Mutating a minibinder against bacterial SsrA-binding protein

The target was bacterial SsrA-binding protein, which works with tmRNA to rescue stalled ribosomes. The binder was an 87-residue helical minibinder.

Target sequence: MPTLATNKRAHFDYELLDKFEAGLVLSGAETKSTKMGHISLKGSFVTIHDSELYLTNATISHYPYANFKIAYDPTRSRKLLVKKSEIKSLIGKLHVKGLTLVPLRVYTKRRLVKLEFAVARGKKAHDKRSDIAKKEDERTIQRTMKNQ

Starting binder sequence: SEEYIELLKAIQKFQSGKGFKRDVKKLYRRLKRMGLKNEAARKLLKMLEKVMKKPPDIEEQYALIELVYDFEDFVIARLAAERRRRR

Computed backbone of the complex, before any changes:
């Protein structure tokens, strides 16, 4: 259950709607690297190809201990396991223009690596500025109340 | 050995998640040809036969992934042992 990586810009860049959990299909070497925290979601996204979901452009540094001269692409696309009913639902939701799939965090569940992702809508630059101002106001309020 | 290296490559191809049916068949044939007697190999062979007959549901896919992890660990340990003997 420990979180291994987060997409730190997700809430800043997107309005997050529905959230989903997927199994992340990795090699044993990739699983070891991921559990050591050698995974980045920066610049990554979730794609659909042939009715299957993939985590694209996430970086996993190969665990060198398991490397027996086998070629490795650290940014390769990785298959996501979800139920067939969830895939159908996601395809239906993505018919709405402006919606995309955004990876949120990677974590463990027993021996498996899981990905939380969301259906999301991109934010305009104006909306992002409003969110920043709202956070700063909350910090100021919290500081003022604490000092009282 | 080269057989274990090729087996590890087949495992990693299966773990790429593209071409599931083909990659399952390839992994099954390689594993069966090697005739390994250990428990990780036996359990993986049984699951591969099952998923070749009927497409797996999500829980069966998770179970298959875990069995592949156990077998991959065996293969890596075998290769590491072989390298120590050559030194």
């Amino acid at each position: 259950m420990p979180t291994l990586a987060t997409n730190k810009r997700a809430h800043f860049d997107y309005e997050l709607l529905d959230k989903f959990e997927a199994g992340l299909v990795l090699s044993g070497a990739e699983t070891k690297s991921t559990k050591m925290g050698h995974i980045s979601l920066k610049g990554s996204f979730v794609t659909i190809h042939d009715s299957e979901l993939y985590l694209t452009n996430a970086t996993i540094s190969h665990y060198p201990y398991a490397n027996f001269k086998i070629a490795y692409d650290p940014t390769r696309s990785r298959k996501l396991l979800v139920k067939k009913s969830e895939i159908k639902s996601l395809i239906g939701k993505l018919h709405v223009k402006g919606l995309t799939l955004v990876p949120l965090r990677v974590y463990t569940k027993r021996r498996l690596v899981k990905l939380e992702f969301a259906v999301a809508r991109g934010k305009k630059a104006h909306d992002k500025r409003s969110d920043i101002a709202k956070k700063e106001d909350e910090r100021t309020i919290q500081r003022t109340m604490k000092n009282q | 050995s080269e057989e274990y290296i090729e087996l590890l490559k087949a495992i990693q191809k299966f773990q790429s998640g593209k071409g599931f049916k083909r990659d399952v068949k390839k992994l099954y044939r390689r594993l069966k040809r090697m005739g390994l007697k250990n428990e990780a190999a036996r359990k993986l062979l049984k699951m591969l036969e099952k998923v070749m007959k009927k497409p797996p549901d999500i829980e069966e896919q998770y179970a298959l992934i875990e069995l592949v992890y156990d077998f991959e660990d065996f293969v890596i340990a075998r290769l590491a042992a072989e390298r120590r003997r050559r030194r």

The site on the target combined nonpolar side chains (Val25, Leu81, Leu112), basic ones (Arg76, Arg111, Lys114), the start of a helix at Gly28, and a loop carrying Phe68 and Ile70. The starting binder met it mainly through helix 4, with further contacts from helix 1 and the following loop. Every verdict on binding came from a prediction, with structures and outcomes alike computed rather than measured. Each variant was made from, and compared with, the incumbent, meaning the best design so far.

1. The complex between the target and the variant with glutamate in place of Tyr69 was predicted to hold about as tightly as the starting one. Both side chains reached from helix 4 to hydrogen-bond with target Thr31, suggesting that the ring was dispensable. Binder Asp73 gained a salt bridge with target Lys32, and binder Arg83 a hydrogen bond to the backbone of target Ala66. The starting design remained the incumbent.

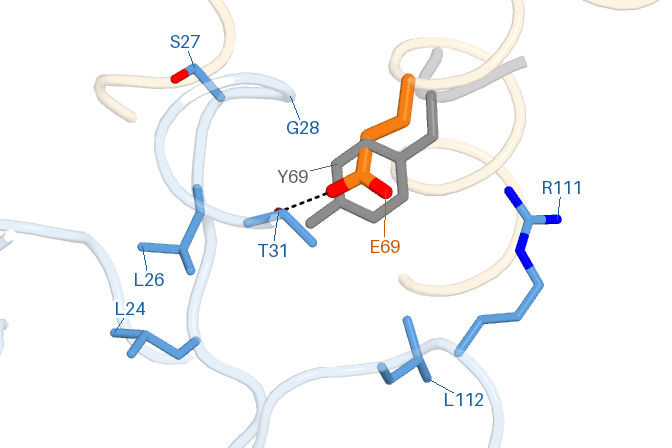
Glutamate (orange) in place of Tyr69 (gray), with target residues including Leu26, Gly28 and Thr31 in blue. Only one of the repeated predictions is pictured each time, with dashes for its possible hydrogen bonds; some don't hold up in repeat predictions, and the text doesn't count them.

2. Once methionine was introduced in place of Leu79, the modelled interaction persisted essentially unaltered. Either residue, late in helix 4, lay against target Phe68, whose ring apparently accepted both nonpolar partners. Binder Ile76 lost its contact with that ring, and the mutation was not kept.

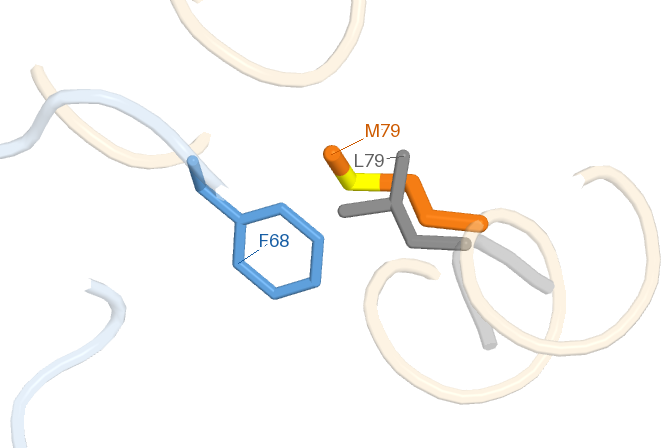
Methionine in place of Leu79, beside target Phe68.

3. Arginine in place of Glu66, with serine in place of Ile76, seemed to hurt predicted binding. Glu66, on helix 4, had only grazed target Arg111 and Leu112, whereas arginine rested on Leu112. Serine still met target Phe68. A positive charge near Arg111 or the smaller nonpolar surface at position 76 could have been responsible, and both mutations were dropped.

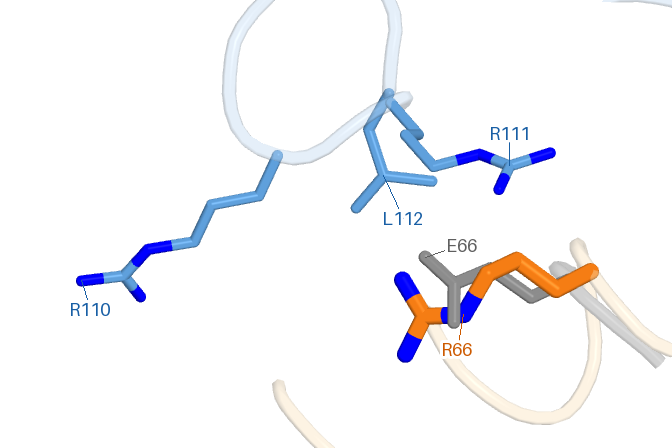
Arginine in place of Glu66, with target Arg110, Arg111 and Leu112.

4. In silico, valine in place of both Gln61 and Ile65 left affinity about where it was. On helix 4, Val61 preserved the contact with target Leu81, but Val65 lost the isoleucine's hold on target Val25 and Leu81. This patch appeared to tolerate smaller side chains, at least as a pair. The incumbent stayed.

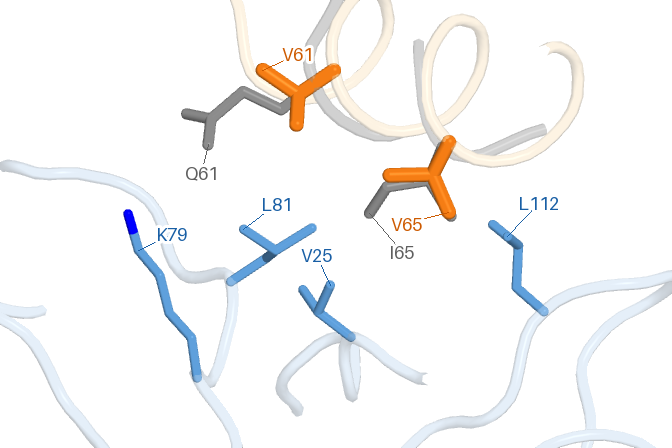
Valine in place of Gln61 and Ile65, with target Val25, Lys79, Leu81 and Leu112.

5. Per the model, phenylalanine in place of Ile58 probably impaired recognition of the target. The ring, early in helix 4, touched target Leu81, Val82 and Lys83 just as isoleucine had. Binder Tyr62 gained a hydrogen bond to target Lys114, while binder Tyr69 lost its bond to target Thr31. The extra bulk may have nudged the helix, and the variant was set aside.

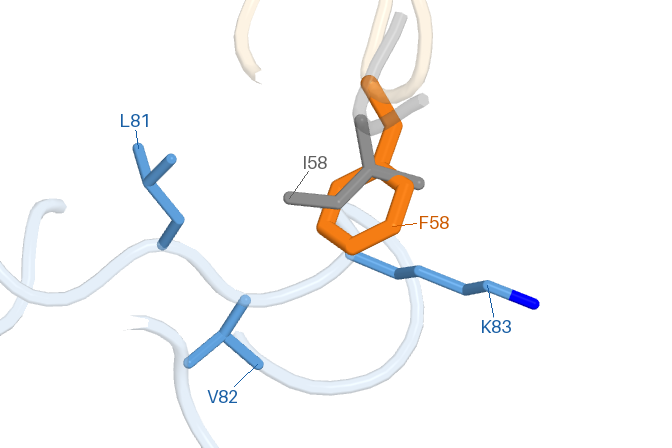
Phenylalanine in place of Ile58, with target Leu81, Val82 and Lys83.

6. The variant with methionine in place of Glu72 was predicted to bind far less tightly than the incumbent. Glu72, midway along helix 4, had hydrogen-bonded to the backbone of target Gly28. A carboxylate suits the exposed amide groups at the start of a helix, and methionine is a poor substitute there. That explanation remained an inference, since the variant could not be placed reliably on the target.

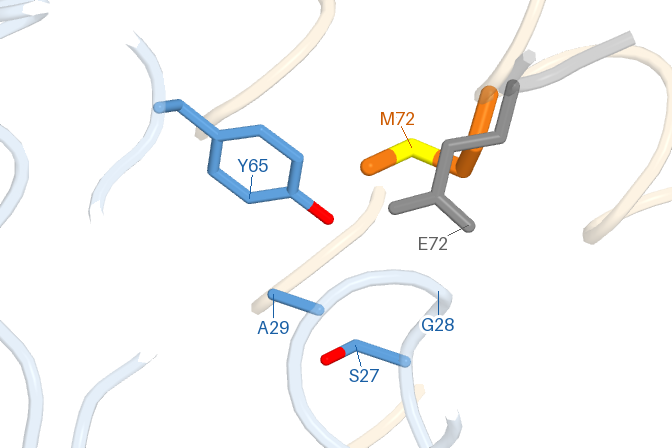
Methionine in place of Glu72, with target Ser27, Gly28, Ala29 and Tyr65.

7. Once glutamine stood in place of Asp70, the computed interaction weakened. The salt bridge from helix 4 to target Arg111 gave way to a glancing contact, which pointed to the lost charge as the cause. Binder Tyr69 also lost its bond to target Thr31. New hydrogen bonds from binder Gln15 and Tyr62 to the target backbone did not make up the difference.

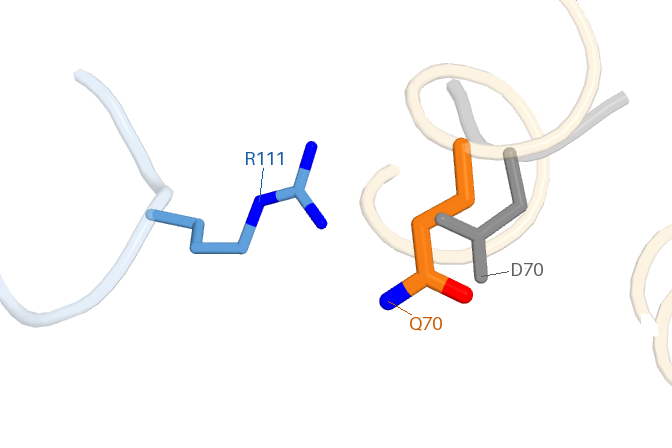
Glutamine in place of Asp70, beside target Arg111.

8. Lysine in place of Glu72, together with valine in place of Ile76, seemed to hurt predicted binding severely. The original residues had engaged the target's Gly28 backbone and Phe68 ring, respectively, and no trustworthy arrangement emerged for the variant. Reversing the charge beside the backbone amides was a plausible cause, given variant 6, although the valine's share was unknown.

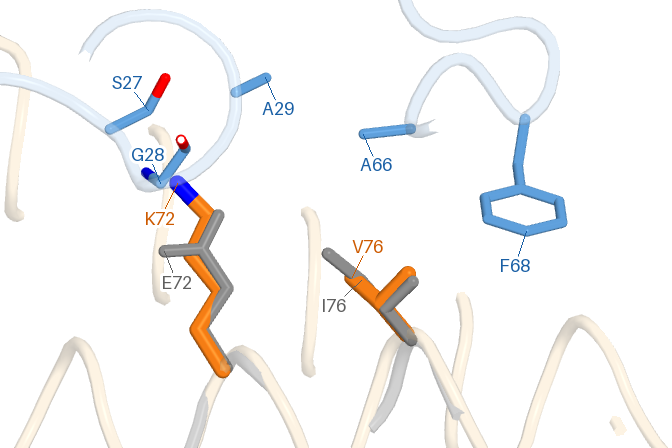
Lysine in place of Glu72 and valine in place of Ile76, laid onto the earlier design's pose, with target Ser27, Gly28 and Phe68.

9. In silico, alanine in place of Tyr62 plus aspartate in place of Arg83 lowered affinity. Tyr62 had nestled among target Gly23, Leu81, Leu112 and Lys114 and hydrogen-bonded to the Gly23 backbone, while alanine scarcely reached the leucines. At the far end of helix 4, Asp83 gave up the arginine's contact with target Phe68. The bond from binder Tyr69 to target Thr31 went too. Lost packing at either mutated position could have explained the decline.

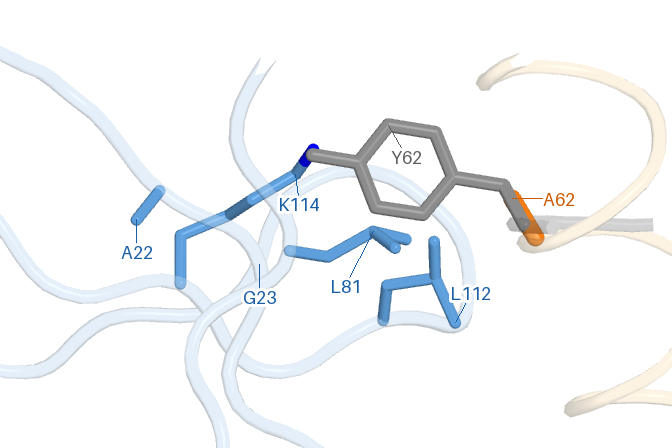
Alanine in place of Tyr62, with target Gly23, Leu81, Leu112 and Lys114.

10. Per the model, proline in place of Glu66 and alanine in place of Asp70 probably impaired recognition. Neither new residue made lasting contact with the target, and the salt bridge to its Arg111 disappeared, although binder Asp73 gained one with target Lys32. Removing both acids was a likely cost, and proline may also have strained helix 4.

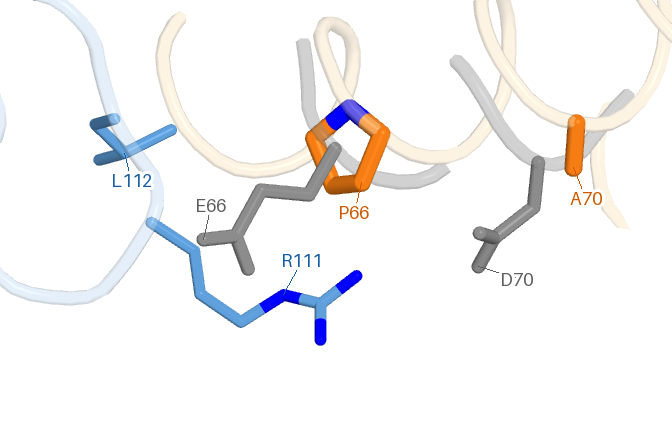
Proline in place of Glu66 and alanine in place of Asp70, with target Arg111 and Leu112.

11. The complex with threonine in place of Glu72 was predicted to be less tight than the incumbent's. Threonine lost the bond to the backbone of target Gly28 and found no stable partner. Though polar, it is uncharged and was probably too short. Binder Gln15 gained a hydrogen bond to the backbone of target Leu26, and binder Tyr69 settled against target Thr31, but the incumbent stayed.

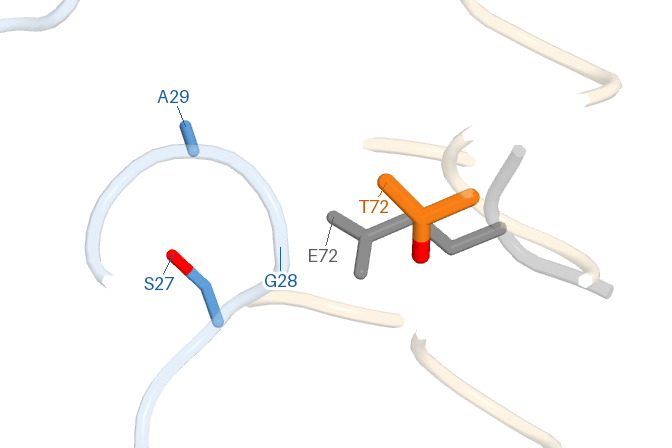
Threonine in place of Glu72, with target Ser27, Gly28 and Ala29.

12. Once arginine was introduced in place of Glu66 and phenylalanine in place of Leu79, the modelled interaction weakened sharply. Glu66 had lain near target Arg111 and Leu112, and Leu79 against target Phe68, but the new complex was too uncertain for its contacts to be read. Charge repulsion, crowding by the larger ring, or both might have been involved.

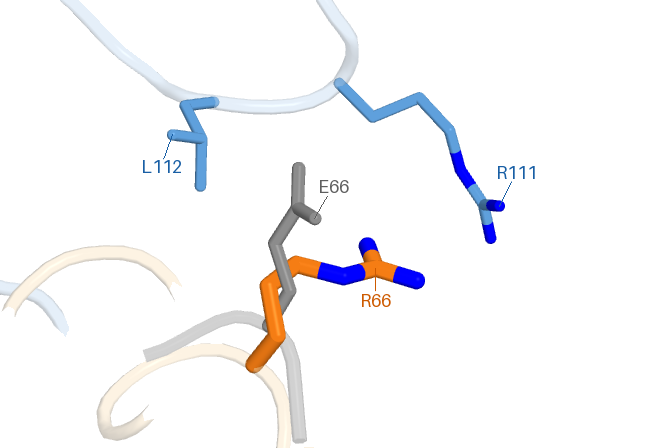
Arginine in place of Glu66, with target Arg111 and Leu112.

13. Phenylalanine in place of Glu66 seemed to hurt predicted binding. The ring leaned on target Arg111, which glutamate had only brushed, and binder Asp70 lost its salt bridge to that arginine. Binder Ser16 gained contact with target Arg76, and binder Tyr62 a hydrogen bond to target Lys114. Added packing was apparently a poor trade for charge pairing.

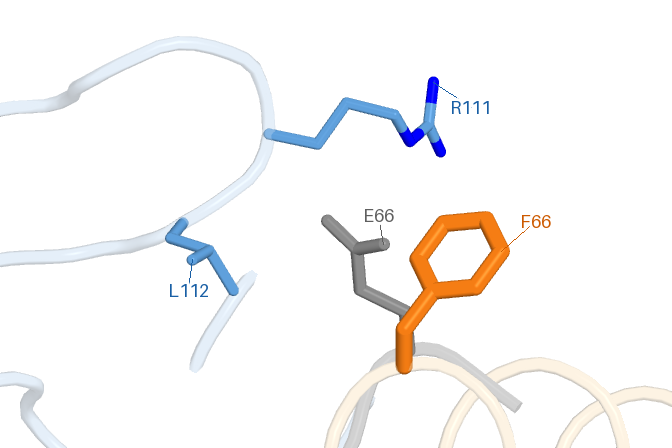
Phenylalanine in place of Glu66, with target Arg111 and Leu112.

14. In silico, tryptophan in place of both Gln12 and Glu66 reduced affinity. On helix 1, Gln12 had hardly reached target Ile70, whereas Trp12 lay against both it and target Tyr65. Trp66 made fuller contact with target Arg111 and Leu112, while binder Ile76 parted from target Phe68. The result fitted a cost for removing the acid at position 66, leaving the effect of Trp12 unresolved.

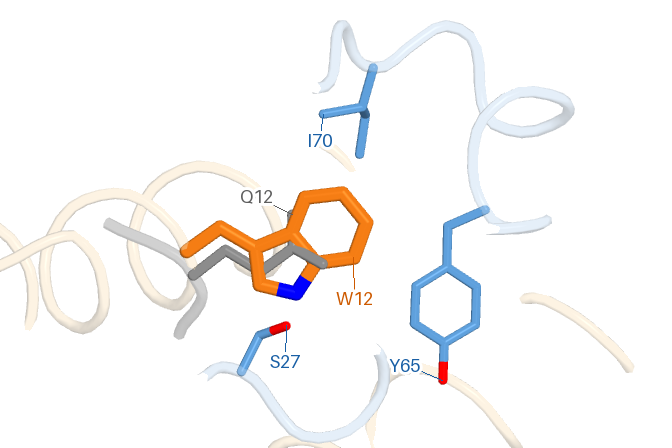
Tryptophan in place of Gln12, with target Ser27, Tyr65 and Ile70.

15. Per the model, alanine in place of Ser16 probably enhanced recognition of the target. Serine, at the end of helix 1, had skimmed target Arg76, Ser77 and Lys79. Alanine skimmed only Arg76, and binder Ile76 lost contact with target Phe68. The contacts did not explain the gain, though alanine's preference for helices may have contributed. This variant became the incumbent.

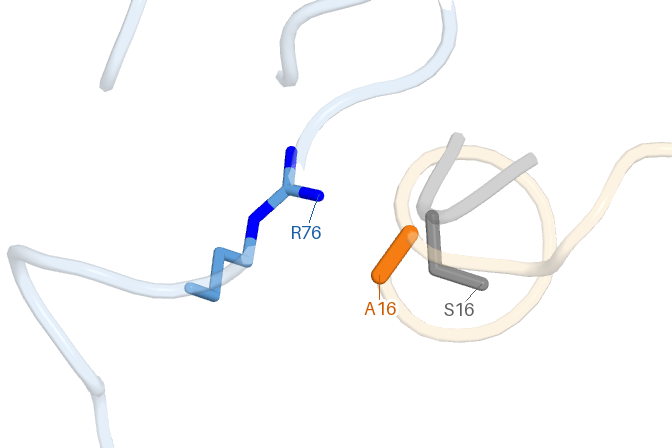
Alanine in place of Ser16, beside target Arg76.

16. The variant with isoleucine in place of both Tyr69 and Ala80 was predicted to bind more tightly than the incumbent. Tyr69 had hydrogen-bonded to the target's Thr31 and Leu26 backbone, whereas Ile69 sat against target Gly28. Farther along helix 4, Ile80 rested on target Phe68, which alanine had hardly reached. Binder Gly17 gained a backbone hydrogen bond to target Tyr54, among other shifts. Better nonpolar fit may have helped, but neither mutation was tested alone. Both were carried forward with Ala16.

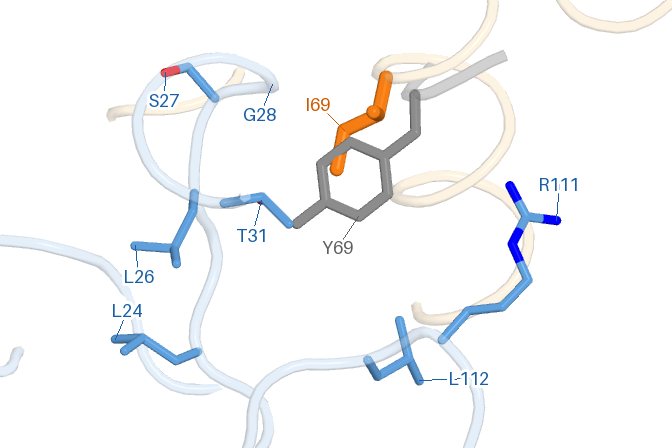
Isoleucine in place of Tyr69, with target Leu26, Ser27, Gly28 and Thr31.

17. Once aspartate was introduced in place of Ala16 and valine in place of Ile65, the computed interaction strengthened. Alanine had made only faint contact with target Tyr54, Arg76 and Lys79, while aspartate formed a salt bridge with Arg76. Valine kept the isoleucine's contact with target Val25. The new charge pair offered a plausible explanation, although the two mutations were not separated. The variant became the incumbent with both.

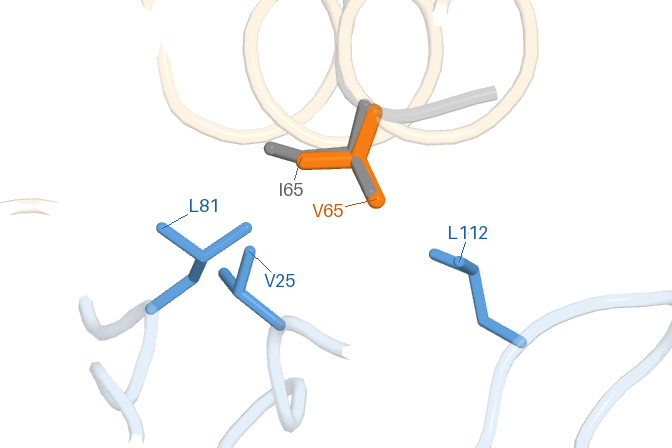
Valine in place of Ile65, with target Val25, Leu81 and Leu112.

18. Glutamine in place of Glu66 seemed to hurt predicted binding greatly. Both residues lay against target Leu112, and binder Ile76 even regained contact with target Phe68, so the contacts did not account for the drop. Because glutamine keeps nearly the same shape without the charge, the likeliest loss was attraction to the basic surface around target Arg111. The mutation was discarded.

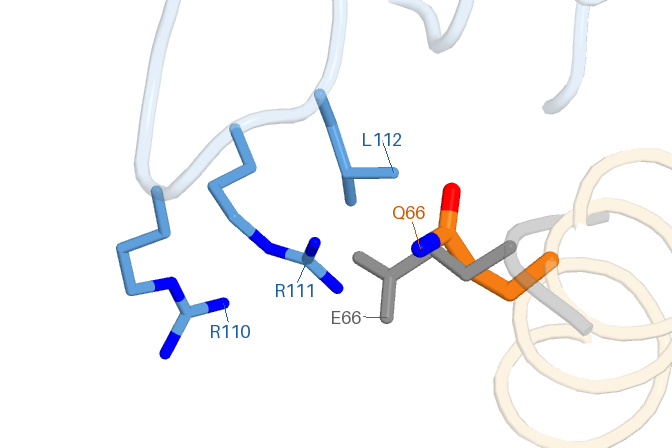
Glutamine in place of Glu66, with target Arg110, Arg111 and Leu112.

The best design overall was variant 17, which had a confidently modelled interface and was predicted to bind far better than the start. It carried aspartate in place of Ser16, valine in place of Ile65, and isoleucine in place of both Tyr69 and Ala80.

Final binder sequence: SEEYIELLKAIQKFQDGKGFKRDVKKLYRRLKRMGLKNEAARKLLKMLEKVMKKPPDIEEQYALVELVIDFEDFVIARLIAERRRRR

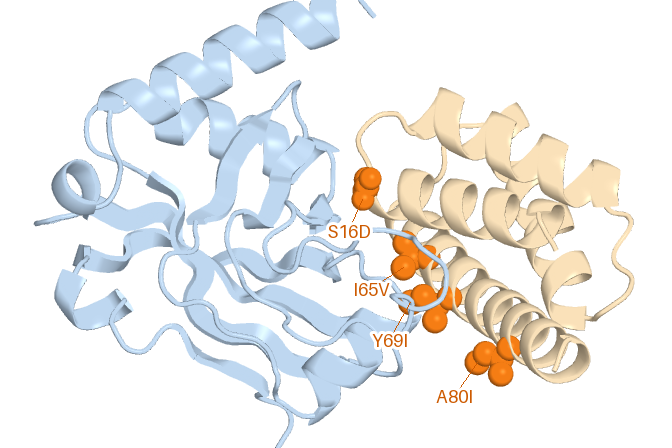
The whole final complex, with the target pale blue, the binder pale orange, and the side chains that differ from the start as orange spheres.

Against this target, the predictions favored a binder whose helix 4 presented well-placed acids among nonpolar contacts. Binder Glu72 bonded to the backbone of target Gly28, binder Asp70 paired with target Arg111, and binder Glu66 lay on target Leu112 beside the same basic patch. Every variant that removed one of these acids fared worse, even with a similar neutral side chain. On helix 1, Asp16 added a salt bridge to target Arg76 as part of a favorable pair of mutations.

For packing, the favored design kept Ile58 and Tyr62 against the target surface around Leu81, set Val65 on target Val25, and met target Phe68 with Ile5, Leu79 and Arg83. Binder positions 61, 65, 69 and 79 allowed some variation, and isoleucines at 69 and 80 were favored together. The predictions argued against an aromatic ring at 58, against stripping Tyr62 and Arg83 at once, and above all against giving up the negative charge at 66, 70 or 72, even in exchange for more contact.